The target is a periplasmic protein from Roseimaritima, possibly a single domain of it: MPQLSLDECVSASLLRVCGADVVRDVRCESHEGKVTLTGSVSNREDLAMCGTVARTVPNVRSVDNQLTVADEA

The starting binder is a nanobody: QVQLVESGGGVVQAGGSLRLSCAASGSIFRILLMAWYRQAPGNVRRLVAAITSRDRILNYEDSVRGRFTISRDNAENTVSLQMNSLKPEDTAIYYCNVDYDDRRNRKEYESWGQGTQVTVSS

In silico complex, binder last:
């Protein structure tokens, strides 16, 4: 049986470490070890946290953090 | 741009302690996250611990749990790593990492220090 893909591994790690409320609107895609995060989070600390967690996942070579903050006040 | 100045590394006997420090300076609007990584010979760089601007701590390595403490000083834009009960397997180059905002465009930026060697002899 196939193992999880890289983007699935990153998504699982984000959910586990950051929590469902933080990553509810976060999407993850990967291409040749580059992980791209899109969607939105509630604040900039959560934005930075998601980027850091993604960088810790095995086989991630780089992270392109394109998340936005949903509350732009 | 942000410059990182690391200090506190060195050679220490097993069971000893070291305190690493990293000060961020330059045009900083807001620091989002500060972290320590380490890279042992022949291995990839791995997160040791990180701390957010609201003092949320991310500790990833079980082997350092209870021995290492990350802290930050917002007034000095400094992150520290207190390393107690050091073991030979803690030998590595330790890197400071900072995620920060720029005032003008609100983009996330990242800076790395040059690294500081920690060597724990048995």
């Amino acid at each position: 049986m196939p193992q999880l893909s890289l983007d699935e591994c990153v998504s699982a790690s984000l959910l586990r470490v950051c929590g469902a409320d933080v990553v509810r609107d976060v999407r993850c895609e990967s291409h040749e070890g580059k992980v791209t995060l899109t969607g939105s989070v509630s604040n900039r600390e959560d934005l930075a946290m998601c980027g850091t967690v993604a960088r810790t996942v095995p086989n991630v070579r780089s992270v392109d953090n394109q998340l936005t903050v949903a509350d732009e006040a | 741009q942000v410059q990182l100045v690391e200090s506190g590394g060195g050679v220490v006997q097993a069971g000893g302690s070291l305190r690493l420090s990293c000060a961020a300076s330059g045009s900083i609007f807001r620091i989002l996250l500060m972290a320590w990584y380490r890279q042992a010979p022949g291995n990839v760089r791995r997160l040791v611990a990180a701390i957010t601007s609201r003092d949320r701590i991310l500790n990833y390595e079980d082997s350092v749990r209870g021995r290492f403490t990350i802290s930050r000083d917002n007034a000095e834009n400094t992150v520290s790593l207190q390393m107690n009960s050091l073991k030979p397997e803690d030998t590595a180059i330790y890197y400071c990492n900072v995620d920060y905002d720029d005032r003008r465009n609100r983009k996330e930026y990242e800076s790395w220090g040059q690294g500081t060697q920690v060597t724990v002899s048995s």

The site is mostly helical. Target R44, E45 and R55 supply charges around a largely nonpolar surface that includes V17, L47, A48, M49, T52 and T56. Numbering is sequential along each chain, rather than by antibody convention. All structures and binding outcomes here are computed, and none has been measured.

Each trial modifies the template, the best design so far, and is compared with it. Replacements carry forward only when they produce a new template.

## Trial 1

In the binder's CDR2, R54 forms a salt bridge with target E45. What does R54→H do?

Predicted affinity is essentially unchanged, so the template stays. H54 hydrogen-bonds to E45, and binder L33 gains contact with target T52. A full positive charge seems unnecessary at position 54.

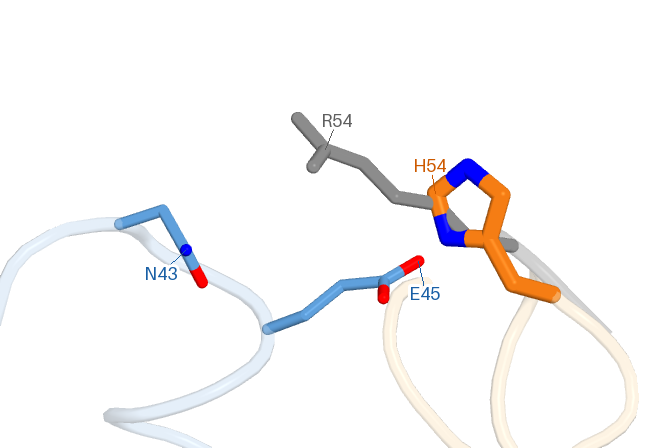
R54→H near target N43 and E45, with the old side chain gray, the new one orange and target residues blue. Dashes in these pictures mark polar contacts in a single prediction; the text counts only contacts that most of the models share.

## Trial 2

Binder L32, in CDR1, lies against target R44 and A48, while I57, in CDR2, has no lasting target contact. How does L32→Y + I57→M fare?

The pair comes out ahead in the prediction and becomes the template. Y32 rests against target R44 and E45, and M57 stays unengaged. Binder L33 reaches target T52, and binder R30 no longer sits near the like-charged R44. Tyrosine's ring and hydroxyl may suit these long charged side chains, though neither replacement is tested alone.

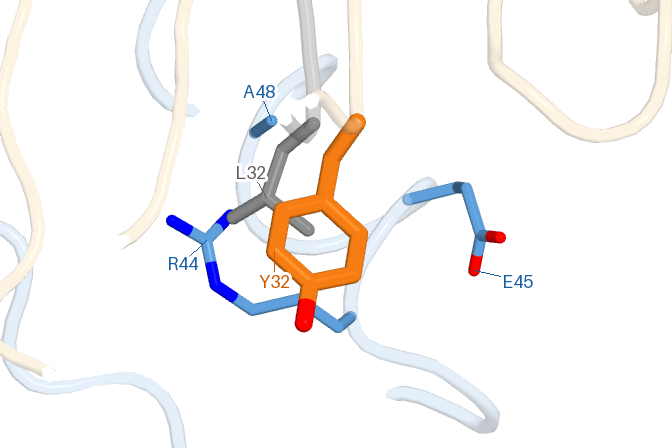
L32→Y beside target R44, E45 and A48.

## Trial 3

The binder's T52, in CDR2, nestles against target E45. What follows from T52→L?

The variant ranks worse. It cannot be placed reliably on the target, so its contacts are unknown. Leucine may be too large or too nonpolar beside a carboxylate.

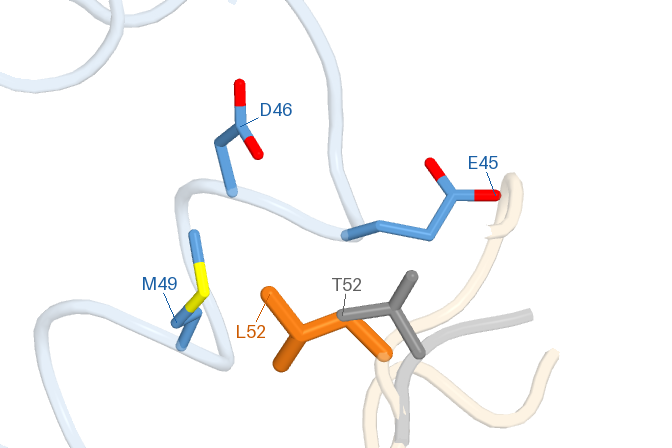
T52→L overlaid on the template's pose, with target E45, D46 and M49.

## Trial 4

Binder T52 contacts target E45, and Y100, in CDR3, only grazes target R44. What about T52→I + Y100→G?

Predicted affinity decreases, and no dependable binding geometry emerges. Isoleucine keeps threonine's branching but lacks its hydroxyl, while glycine could loosen CDR3. Either or both might be responsible.

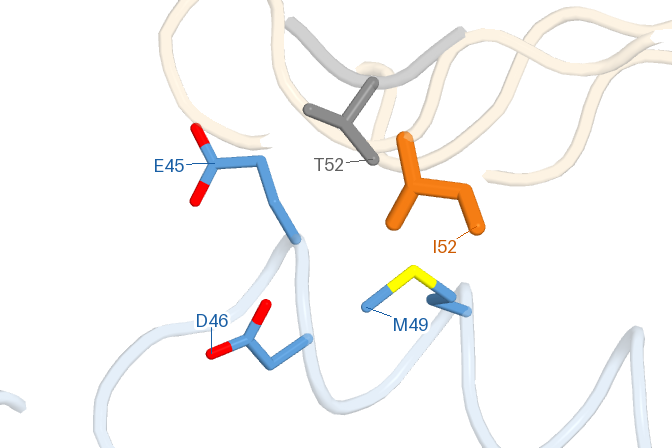
T52→I overlaid on the template's pose, with target E45, D46 and M49.

## Trial 5

Binder Y100 makes only that slight contact with target R44. How does Y100→R compare?

This is a predicted loss, with the complex left uncertain. Arginine could repel R44. Alternatively, the tyrosine may support the loop's shape, a role that both arginine and glycine could fail to fill.

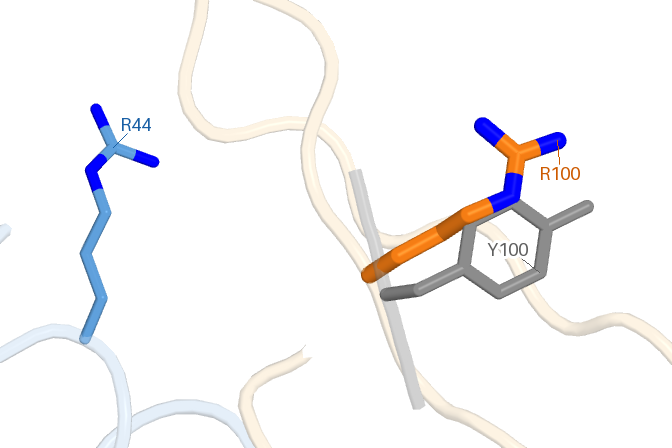
Y100→R near target R44.

## Trial 6

Valine is nearly the same shape as binder T52, which lies against target E45. What is the effect of T52→V?

It comes out behind in the prediction, without a trustworthy placement. Size alone hardly explains this. Leucine, isoleucine and valine all lack threonine's hydroxyl, suggesting that this group matters, perhaps in shaping CDR2.

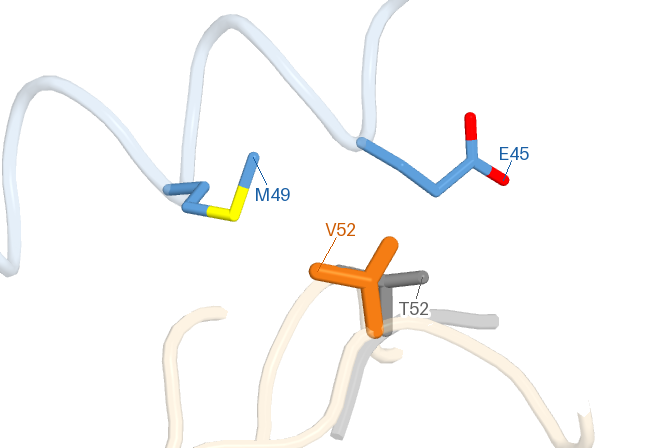
T52→V near target E45 and M49.

## Trial 7

Binder L58, in CDR2, contacts target M49 and V53, and D101, in CDR3, forms a salt bridge with target R44. Where does L58→F + D101→Y rank?

It ranks worse, and its position on the target is unresolved. Phenylalanine might crowd the nonpolar patch, and tyrosine cannot maintain the charge pair. Their effects cannot be separated.

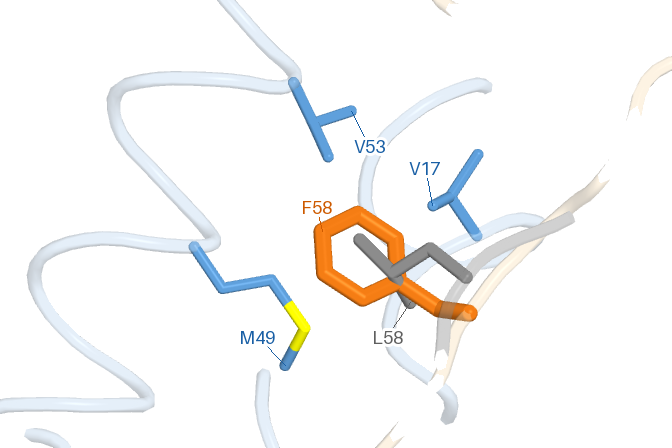
L58→F near target V17, M49 and V53.

## Trial 8

Binder D99, in CDR3, forms a salt bridge with target R44 and sits against target A48. What happens with D99→I?

The replacement is predicted to boost binding and joins the template. I99 keeps the A48 contact but gives up the salt bridge. Binder Y37 gains a hydrogen bond to target R55, and binder R106 gains a backbone hydrogen bond with R44. Covering alanine's methyl group with a hydrocarbon probably costs less than burying a charge there.

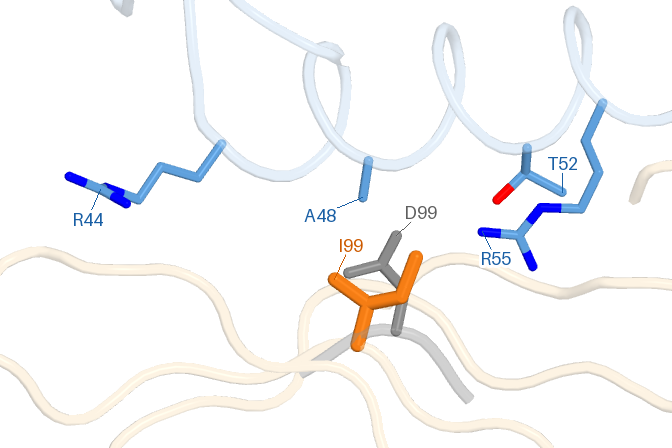
D99→I among target R44, A48, T52 and R55.

## Trial 9

Binder I99 now rests against target A48. How does I99→T perform?

The result is a large predicted loss. T99 only brushes target A48 and T52. Smaller and more polar, threonine probably fills the space poorly. Together with the aspartate comparison, this points to a need for nonpolar bulk.

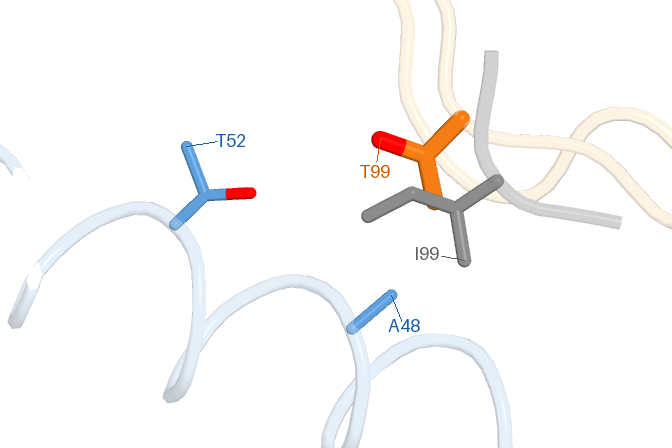
I99→T near target A48 and T52.

## Trial 10

In CDR1, binder L33 covers target A48 and M49. What does L33→D bring?

Predicted affinity decreases. D33 still touches A48 and hydrogen-bonds to target T52, but loses M49. Nearby contacts shift: binder R30 replaces R54 as the salt-bridge partner of target E45, and binder Y37 and R56 lose hydrogen bonds to target R55 and the C18 backbone, respectively. The new polar contacts apparently cannot offset placing a charge on a nonpolar surface.

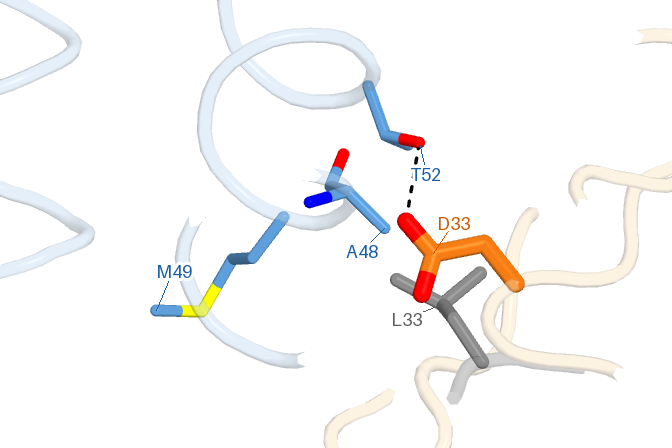
L33→D beside target A48, M49 and T52.

## Trial 11

Binder L33 still covers target A48 and M49 in the template. What is the outcome of L33→F?

The variant comes out far behind in the prediction, and no credible arrangement of the complex is found. Being hydrophobic is apparently not enough, since a rigid ring may not fit where leucine does.

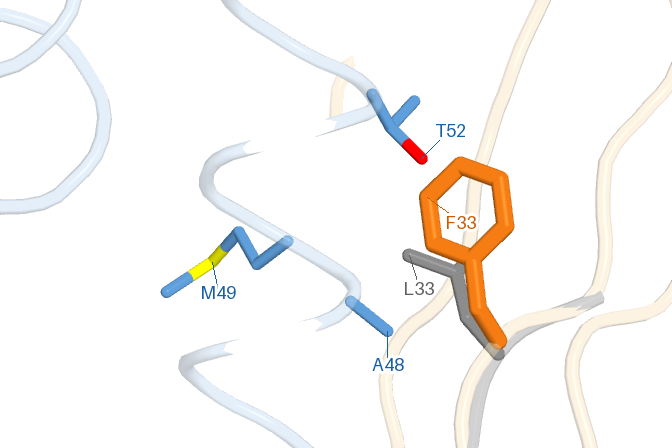
L33→F overlaid on the template's pose, with target A48, M49 and T52.

## Trial 12

Binder E110, in CDR3, forms a salt bridge with target R55. Does E110→D make a difference?

The two rank about equally, and the template stays. D110 preserves the salt bridge, although binder R106 loses its backbone hydrogen bond with target R44. Arginine's flexible side chain can probably accommodate either length of acid.

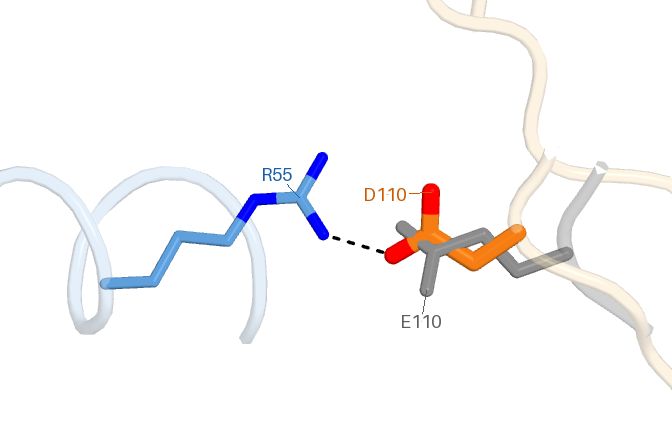
E110→D beside target R55.

## Trial 13

Binder F29, in CDR1, has no persistent target contact, while R54 touches target N43 and forms a salt bridge with target E45. How does F29→G + R54→N turn out?

Predicted affinity increases, making this the template. G29 stays clear of the target, and N54 lies against E45, whose salt bridge passes to binder R30. Binder A50 and M57 reach target M49 and C18, respectively, while binder R56 loses contact with target V17, C18 and M49. Glycine may let CDR1 adjust, or asparagine may leave room for R30, so neither can be credited alone.

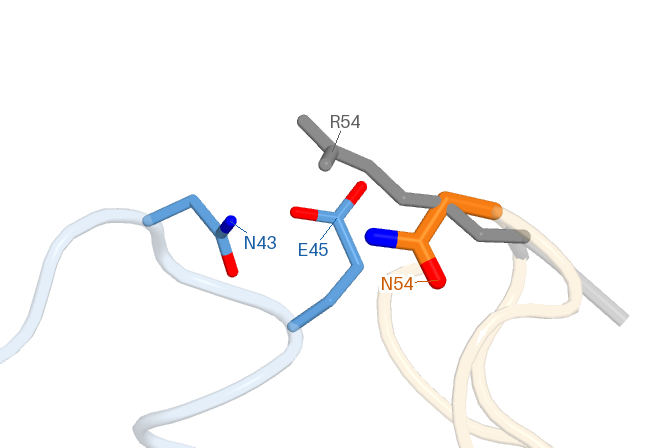
R54→N near target N43 and E45.

## Trial 14

In CDR2, binder S53 hydrogen-bonds to target E45, and L58 now only skims target V17 and M49. What comes of S53→F + L58→I?

The combination is predicted to diminish binding. F53 makes marginal contact with E45, as does I58 with M49. Losing serine's hydrogen bond is a plausible cause, but the altered branching at position 58 could also contribute.

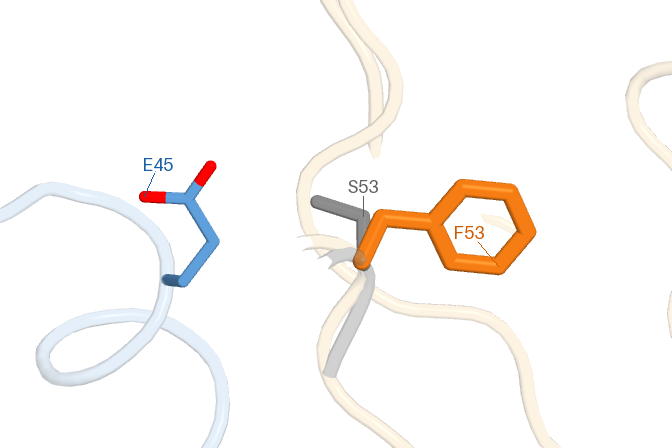
S53→F beside target E45.

## Trial 15

Binder E108, in CDR3, lightly touches target L47 and A48. What does E108→L do to the ranking?

The variant ranks better and becomes the template. L108 settles against target R44. Binder Y37 gains contact with target R55, and binder R56 and L58 with target M49, while binder A50 and M57 lose their contacts. Leucine may suit the hydrocarbon portion of R44, and it removes a charge from beside nonpolar residues.

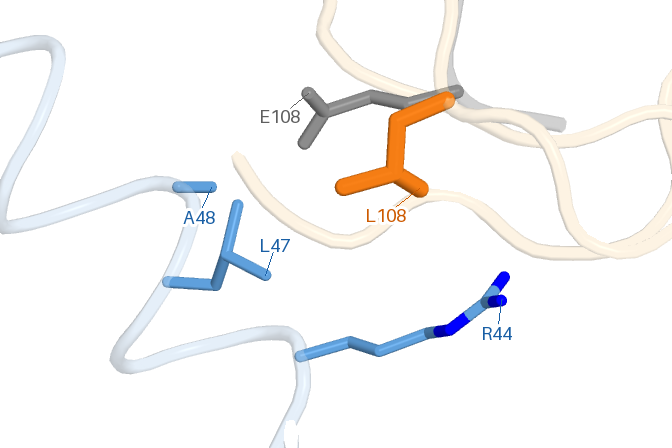
E108→L near target R44, L47 and A48.

## Trial 16

Neither binder I28, in CDR1, nor N105, in CDR3, contacts the target consistently. How does I28→S + N105→T compare?

Predicted binding holds about level, so the template stays. Both new residues remain unengaged. Binder L108 loses its contact with target R44, hinting that removing glutamate mattered more in the previous trial than making that contact.

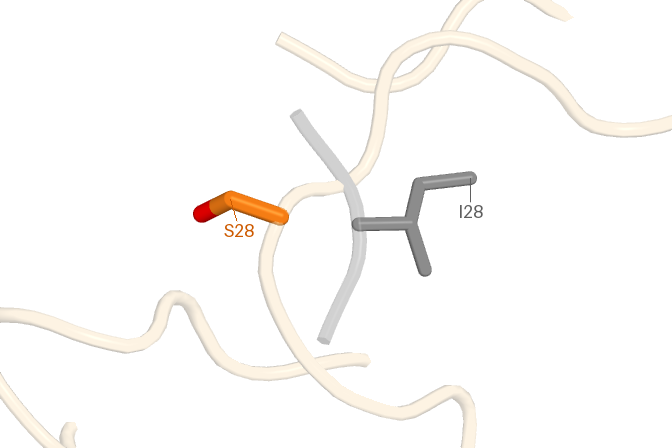
I28→S, with no target residue close enough to be drawn.

## What the target wants

The best design comes from trial 15 and carries F29→G + L32→Y + R54→N + I57→M + D99→I + E108→L. It ranks far better than the start, and its predicted interface is moderately confident.

Its sequence is: QVQLVESGGGVVQAGGSLRLSCAASGSIGRIYLMAWYRQAPGNVRRLVAAITSNDRMLNYEDSVRGRFTISRDNAENTVSLQMNSLKPEDTAIYYCNVIYDDRRNRKLYESWGQGTQVTVSS

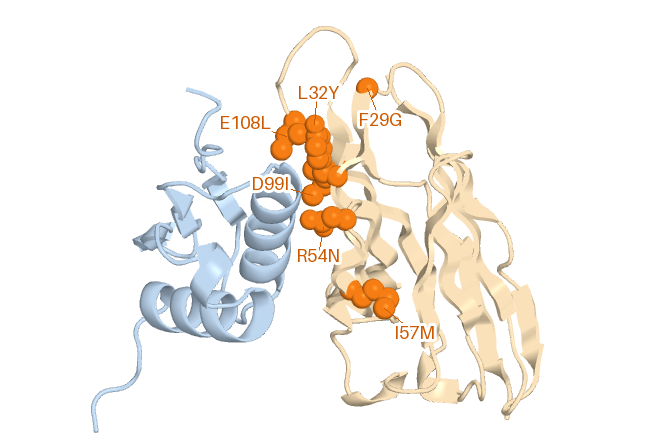
The whole final complex, with the target pale blue, the binder pale orange and side chains that differ from the start shown as orange spheres.

The predictions favor a closely fitting aliphatic center, with binder L33 over target A48 and M49 and binder I99 against A48. They also prefer leucine to glutamate at binder position 108. Binder L47, R56, L58 and Y60 extend the contact surface across target V17, C18, M49, T52 and T56, although their individual contributions are untested.

Around this center, the favored design meets target E45 with binder R30, Y32, T52, S53 and N54, and position 54 needs no positive charge. Binder D101 pairs with target R44. Target R55 takes a hydrogen bond from binder Y37 and a salt bridge from position 110, where either acid serves.

The predictions argue against aspartate or phenylalanine at binder position 33, aspartate or threonine at 99, aliphatic substitutes for threonine at 52, and arginine at 100. Aromatic replacements at 53, 58 and 101 also warrant caution, though they were tried only in pairs.